Biochemist: Which surface of the target does this nanobody cover? The target is pancreatic beta cell growth factor from Mesocricetus auratus.

Target sequence: EESQKKLPSSRITCPQGSVAYGSYCYSLILIPQTWSNAELSCQMHFSGHLAFLLSTGEITFVSSLVKNSLTAYQYIWIGLHDPSHGTLPNGSGWKWSSSNVLTFYNWERNPSIAADRGYCAVLSQKSGFQKWRDFNCENELPYICKFKV

Starting nanobody: QLQLVESGGGLVQAGGSMRLSCAASGSISNDVMGWHRQAPGKQRELVAAIEDDRTKYDDSVKGRFTISRDNTKNTVYLQMNSLKVEDTAVYYCARLRPSGYVYYPYWGQGTQVTVSS

Co-folded model of the target and the binder:
């Protein structure tokens, strides 16, 4: 019941195929899927979704997870999308598939104004898998699931 | 190549019952297994999943559908009771297979379930 600080001797145990950070487990799936199918895949885990990224520390962890996989893929799906497809003003349609409140922003570019903008979000290799970029939701890409045990 | 083969679909009257089966190649004991469905004109949605001994259900099917698995037969089941017309859809078996520090997703071909009023 007590709030737990991170200490060297205390952390959650995640299932095979996933890695712990904070109170969540993260898995990298290297079989490309559209954004929607990737989200459905992640939803098979308890409280599972495409990764919803809430802090710079979490971004650093996730970036390391992707880099350690040694993948040649340039883009990795995360759980940010705009289901309004830009019909809501000033990018206000963007949200996490997990329904967590979007209060932390880490965009590589403004997703509301680019002529070639997409309505789902990726981590880009160009940014060291640190920044978010809008991307066409129908592309098939590898992805990161975030879930609880 | 790992395959998932669904069976057990068909036509059933509202209020009836039906059991879907999904036979997997290779062991499923470490896998997350599940069922998705796609109704005509709609997006595919999660119906049920099983990971170890924990199960998860979409709210629209809770209390009516039960997912189970038999690891000795590498088979996952979906028992569907009290069926409604809105349960009409193609039902897809899904598998997340761990290998090292990643999961590999697999999808079946689907089986049609039609619930008539």
């Amino acid at each position: 019941e007590e709030s737990q600080k991170k200490l060297p001797s205390s952390r959650i145990t995640c299932p095979q195929g996933s890695v712990a950070y904070g109170s969540y487990c993260y898995s990298l799936i290297l079989i490309p899927q559209t954004w929607s199918n990737a989200e459905l895949s992640c939803q098979m885990h308890f409280s599972g979704h495409l990764a919803f990224l809430l802090s710079t520390g979490e971004i650093t962890f996730v970036s390391s997870l992707v880099k350690n996989s040694l993948t040649a893929y340039q883009y990795i799906w995360i759980g940010l999308h705009d289901p309004s497809h830009g019909t809501l003003p000033n990018g206000s349609g963007w949200k996490w598939s997990s329904s967590n409140v979007l209060t932390f922003y880490n965009w590589e570019r403004n997703p509301s104004i680019a002529a070639d903008r997409g309505y789902c979000a990726v981590l880009s290799q160009k940014s060291g898998f640190q920044k978010w970029r809008d991307f066409n939701c129908e592309n098939e890409l590898p992805y990161i699931c975030k879930f609880k045990v | 190549q790992l395959q998932l083969v669904e069976s057990g679909g068909g036509l059933v009257q509202a209020g009836g019952s039906m059991r879907l089966s999904c036979a997997a190649s290779g062991s499923i004991s470490n896998d997350v297994m599940g069922w998705h469905r796609q109704a005509p004109g709609k997006q595919r949605e999660l119906v049920a999943a099983i990971e170890d001994d924990r199960t998860k259900y979409d709210d629209s099917v809770k209390g009516r559908f039960t997912i189970s698995r038999d690891n000795t037969k590498n088979t996952v089941y979906l028992q569907m009771n009290s069926l409604k017309v809105e349960d009409t859809a193609v039902y897809y078996c899904a598998r997340l297979r761990p290998s090292g520090y990643v999961y590999y997703p697999y999808w079946g071909q689907g089986t049609q379930v039609t619930v008539s009023s």

Structural biologist: It covers the target helix bearing Leu40 and Met44, and nearby loops including Gln16, Ile31 and His45. Numbering is sequential along each chain, with no antibody scheme. Every structure, gain, loss and neutral effect here is computed, not measured.

Biochemist: What does phenylalanine in place of Tyr101 do to affinity?

Structural biologist: It leaves predicted affinity about the same. Either CDR3 ring only grazes target Gly17 and Leu28, so the hydroxyl seems dispensable. The starting nanobody remains the template, the best design so far, on which each candidate is built.

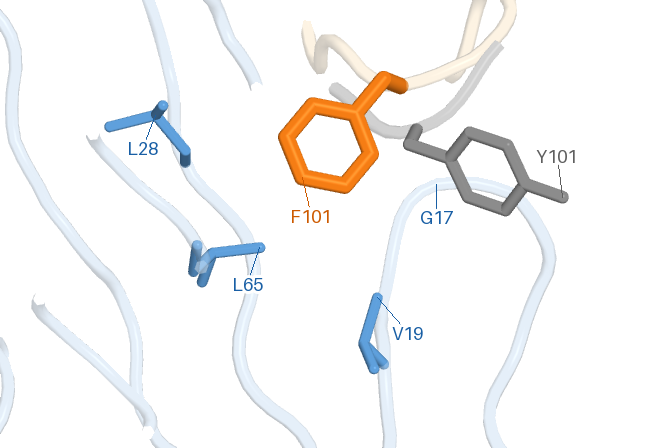
Phenylalanine (orange) in place of binder Tyr101 (gray), with target Gly17, Val19, Leu28 and Leu65 (blue). These views use one predicted model apiece and draw its polar contacts as dashes; a bond that most other predictions lack is treated as absent in the text.

Biochemist: True or false: serine in place of Lys56 would cost some binding.

Structural biologist: False; predicted binding is retained. This CDR2 lysine hydrogen-bonds to the backbone of target Gln43 and His45, whereas serine just brushes target Phe46. Those bonds may be worth little more than the bonds to water they replace.

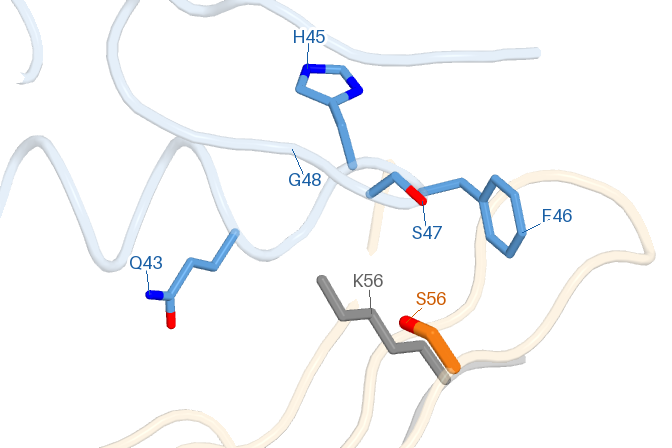
Serine in place of binder Lys56, with target Gln43, His45 and Phe46.

Biochemist: Would leucine in place of Tyr103 disrupt binding?

Structural biologist: No, modelled binding looks undisturbed. In CDR3, tyrosine hydrogen-bonds to the target's Gln16 backbone and lies against Gly17, Ser27 and His45. Leucine trades the Gln16 and His45 contacts for Ile29 and a backbone-to-backbone bond with target Leu28, apparently an even exchange.

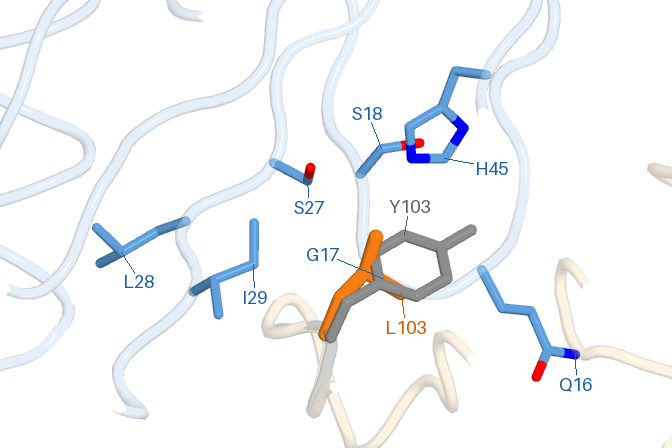
Leucine in place of binder Tyr103, with target Gln16, Leu28, Ile29 and His45.

Biochemist: Does isoleucine in place of Glu51 impair binding?

Structural biologist: No; binding is predicted to stay intact. This CDR2 position swaps a hydrogen bond to target His45 for nonpolar contact with target Phe46, while binder Arg54 loses target Val149. The changes may offset each other, and the template is still unchanged.

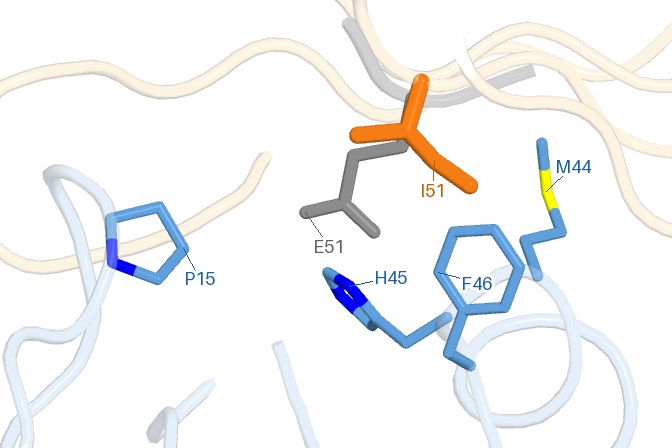
Isoleucine in place of binder Glu51, with target His45 and Phe46.

Biochemist: What does methionine in place of Tyr103 do to affinity?

Structural biologist: It raises predicted affinity, and this candidate becomes the template. Methionine keeps target Gly17 and His45, gives up the Gln16 bond and Ser27 contact, and pairs its backbone with target Leu28. Leucine makes that pairing without benefit, so the flexible methionine chain may simply fit better, though the contacts do not settle why.

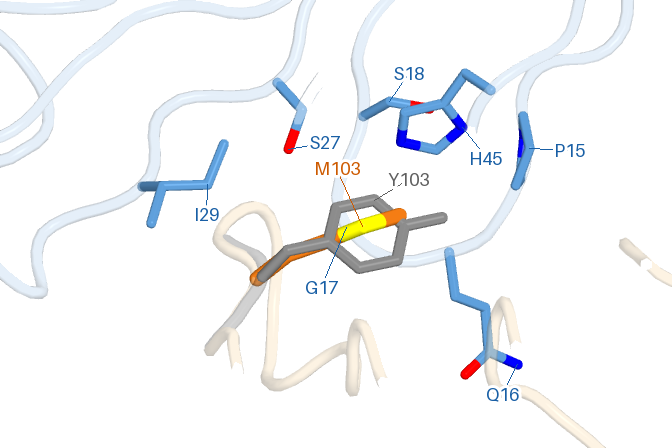
Methionine in place of binder Tyr103, with target Gln16, Gly17, Ser27 and His45.

Biochemist: True or false: asparagine in place of Leu96 would cost some binding.

Structural biologist: True, predicted binding drops, so leucine stays. This CDR3 residue nestles against target Ser41, Met44 and His45, while asparagine offers only a hydrogen bond to the Ser41 backbone. That probably cannot repay the lost hydrophobic packing and the cost of stripping water from an amide.

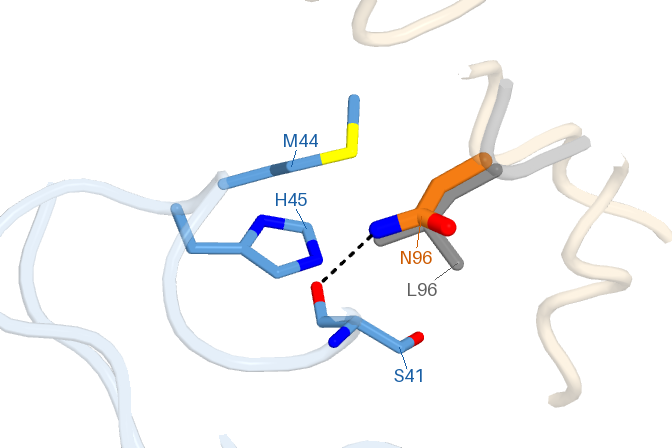
Asparagine in place of binder Leu96, with target Ser41, Met44 and His45.

Biochemist: Would phenylalanine in place of Tyr101 disrupt binding now that the template has Met103?

Structural biologist: No, computed binding is about the same. Tyrosine skims target Gly17, Ser18 and Val19; phenylalanine rests against target Ser69, without evident benefit.

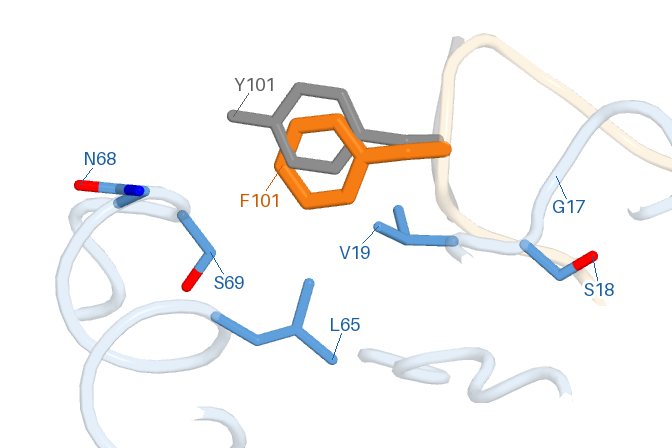
Phenylalanine in place of binder Tyr101, with target Gly17, Ser18, Val19 and Ser69.

Biochemist: Does valine in place of Pro98 impair binding?

Structural biologist: No; it is expected to hold. Both residues contact target Gln16. Further along CDR3, Gly100 loses its backbone bond to target Gly17, and Val102 and Met103 lose their packing and backbone bond, respectively, with target Leu28. The contacts do not explain why this is tolerated.

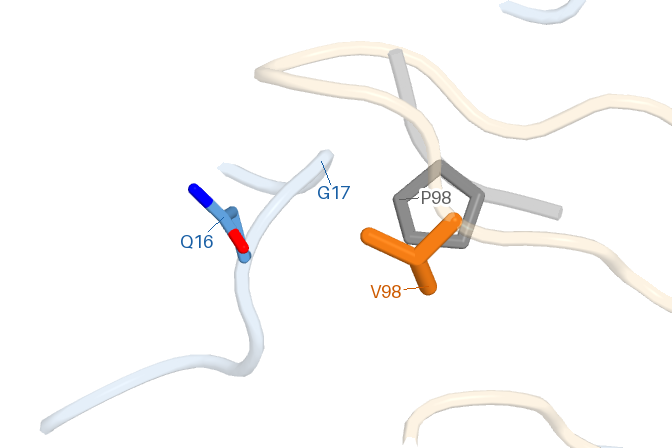
Valine in place of binder Pro98, with target Gln16 and Gly17.

Biochemist: How does tyrosine in place of Asn30 affect affinity?

Structural biologist: Predicted affinity hardly moves. The CDR1 asparagine scarcely reaches target Gln16, and the larger tyrosine leans on it. Covering a polar loop residue probably earns little.

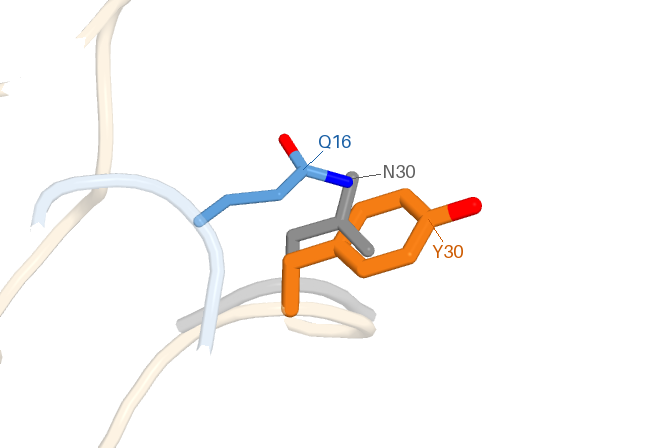
Tyrosine in place of binder Asn30, with target Gln16.

Biochemist: True or false: isoleucine in place of Val102 would cost some binding.

Structural biologist: False; modelled binding is retained. Either branched side chain sits against target Leu28 and Leu30. Binder Tyr101 gains contacts with target Val19, Leu65 and Ser69, while binder Met103 loses target His45. With no net advantage, the template still carries only Met103 as a mutation.

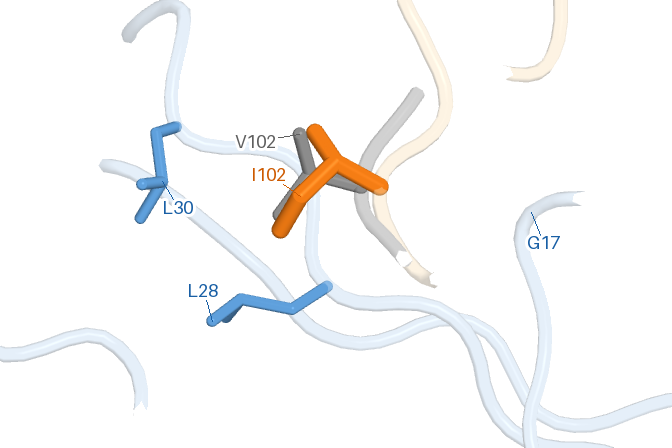
Isoleucine in place of binder Val102, with target Leu28 and Leu30.

Biochemist: Would serine in place of Pro105 disrupt binding?

Structural biologist: No, it greatly enhances predicted binding, and this candidate becomes the template. The CDR3 proline lies against target Ile29 and Ile31, whereas serine hydrogen-bonds to target Tyr143. Binder Tyr101 also gains packing against target Leu65 and Asn68 and a bond to the Ser69 backbone. Similar Tyr101 contacts bring no gain in the previous candidate, so the new serine bond, or a backbone freed from proline's ring, seems the likelier cause.

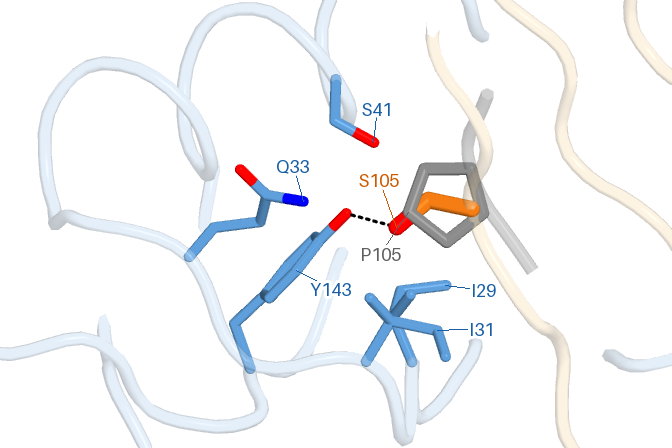
Serine in place of binder Pro105, with target Ile29, Ile31 and Tyr143.

Biochemist: Does phenylalanine in place of Val102 impair binding?

Structural biologist: No; computed binding is left about the same. The ring keeps target Leu28 and Leu30 and reaches Ser69. Binder Tyr101 loses target Leu65 and Asn68, but binder Trp107 gains a hydrogen bond to target Gln33 and contact with Asn37, perhaps in compensation.

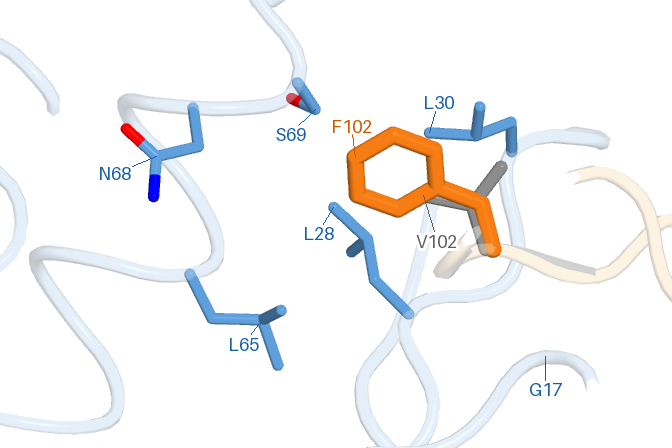
Phenylalanine in place of binder Val102, with target Leu28, Leu30 and Ser69.

Biochemist: What does valine in place of Met103 do to affinity?

Structural biologist: It has little predicted effect. Valine loses target Ser27 and His45 but keeps Gly17, Ile29 and the backbone bonds with Leu28 and Leu30. Binder Gly100 and Tyr101 also let go of target Gly17 and Asn68, respectively. In this template, backbone pairing may make methionine's reach unnecessary.

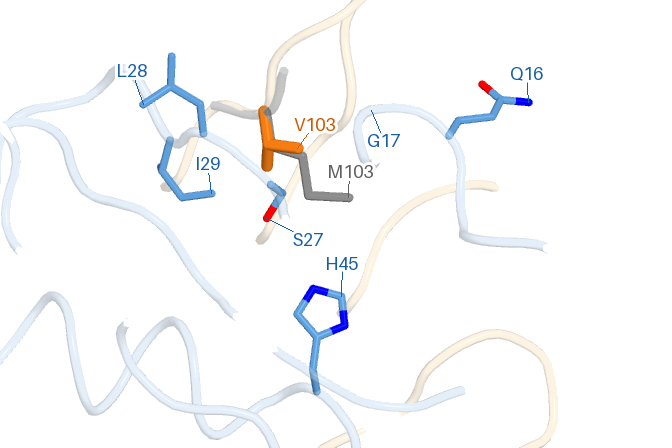
Valine in place of binder Met103, with target Gly17, Ser27, Ile29 and His45.

Biochemist: True or false: lysine in place of Arg54 would cost some binding.

Structural biologist: False; binding is predicted to be retained. The CDR2 arginine lies against target Phe46 and Val149, which lysine only brushes, and binder Tyr101 loses target Leu65. These contacts appear to contribute little.

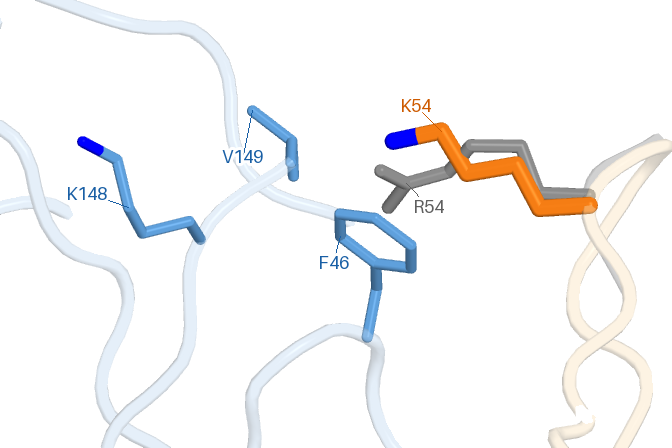
Lysine in place of binder Arg54, with target Phe46 and Val149.

Biochemist: Would lysine in place of Glu51 disrupt binding?

Structural biologist: No, modelled binding looks undisturbed. The bond to target His45 gives way to a glancing contact with target Pro15, and binder Tyr101 again loses target Leu65. Tolerance of both isoleucine and a reversed charge suggests that the glutamate is dispensable.

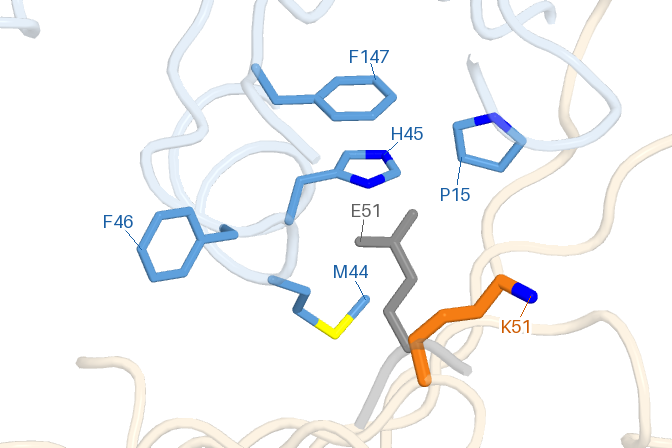
Lysine in place of binder Glu51, with target Pro15 and His45.

Biochemist: Which design comes out best overall?

Structural biologist: The one with methionine in place of Tyr103 and serine in place of Pro105, and no other mutation. It is predicted to bind far better than the start, with a confidently modelled interface.

Final sequence: QLQLVESGGGLVQAGGSMRLSCAASGSISNDVMGWHRQAPGKQRELVAAIEDDRTKYDDSVKGRFTISRDNTKNTVYLQMNSLKVEDTAVYYCARLRPSGYVMYSYWGQGTQVTVSS

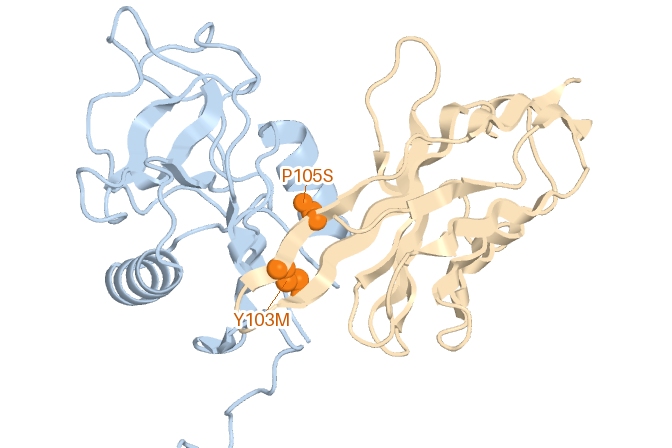
The final complex, with the target pale blue, the binder pale orange, and binder Met103 and Ser105 as orange spheres.

Biochemist: So what does this target want from a binder?

Structural biologist: The predictions favor a CDR3 that pairs its backbone with target Gly17, Leu28 and Leu30, with serine at binder position 105 reaching target Tyr143. At binder 103 they favor methionine over tyrosine or leucine, although valine does as well once Ser105 is present. Binder 102 accepts nonpolar side chains of several sizes.

They also favor hydrophobic cover over target Met44, supplied by binder Leu96 alongside the untested Val32, His36, Ala49 and Ala94. The mutations tried at binder 30, 51, 54, 56, 98 and 101 individually change little. The thing to avoid is trading Leu96's nonpolar packing for a polar side chain such as asparagine, even when it adds a hydrogen bond.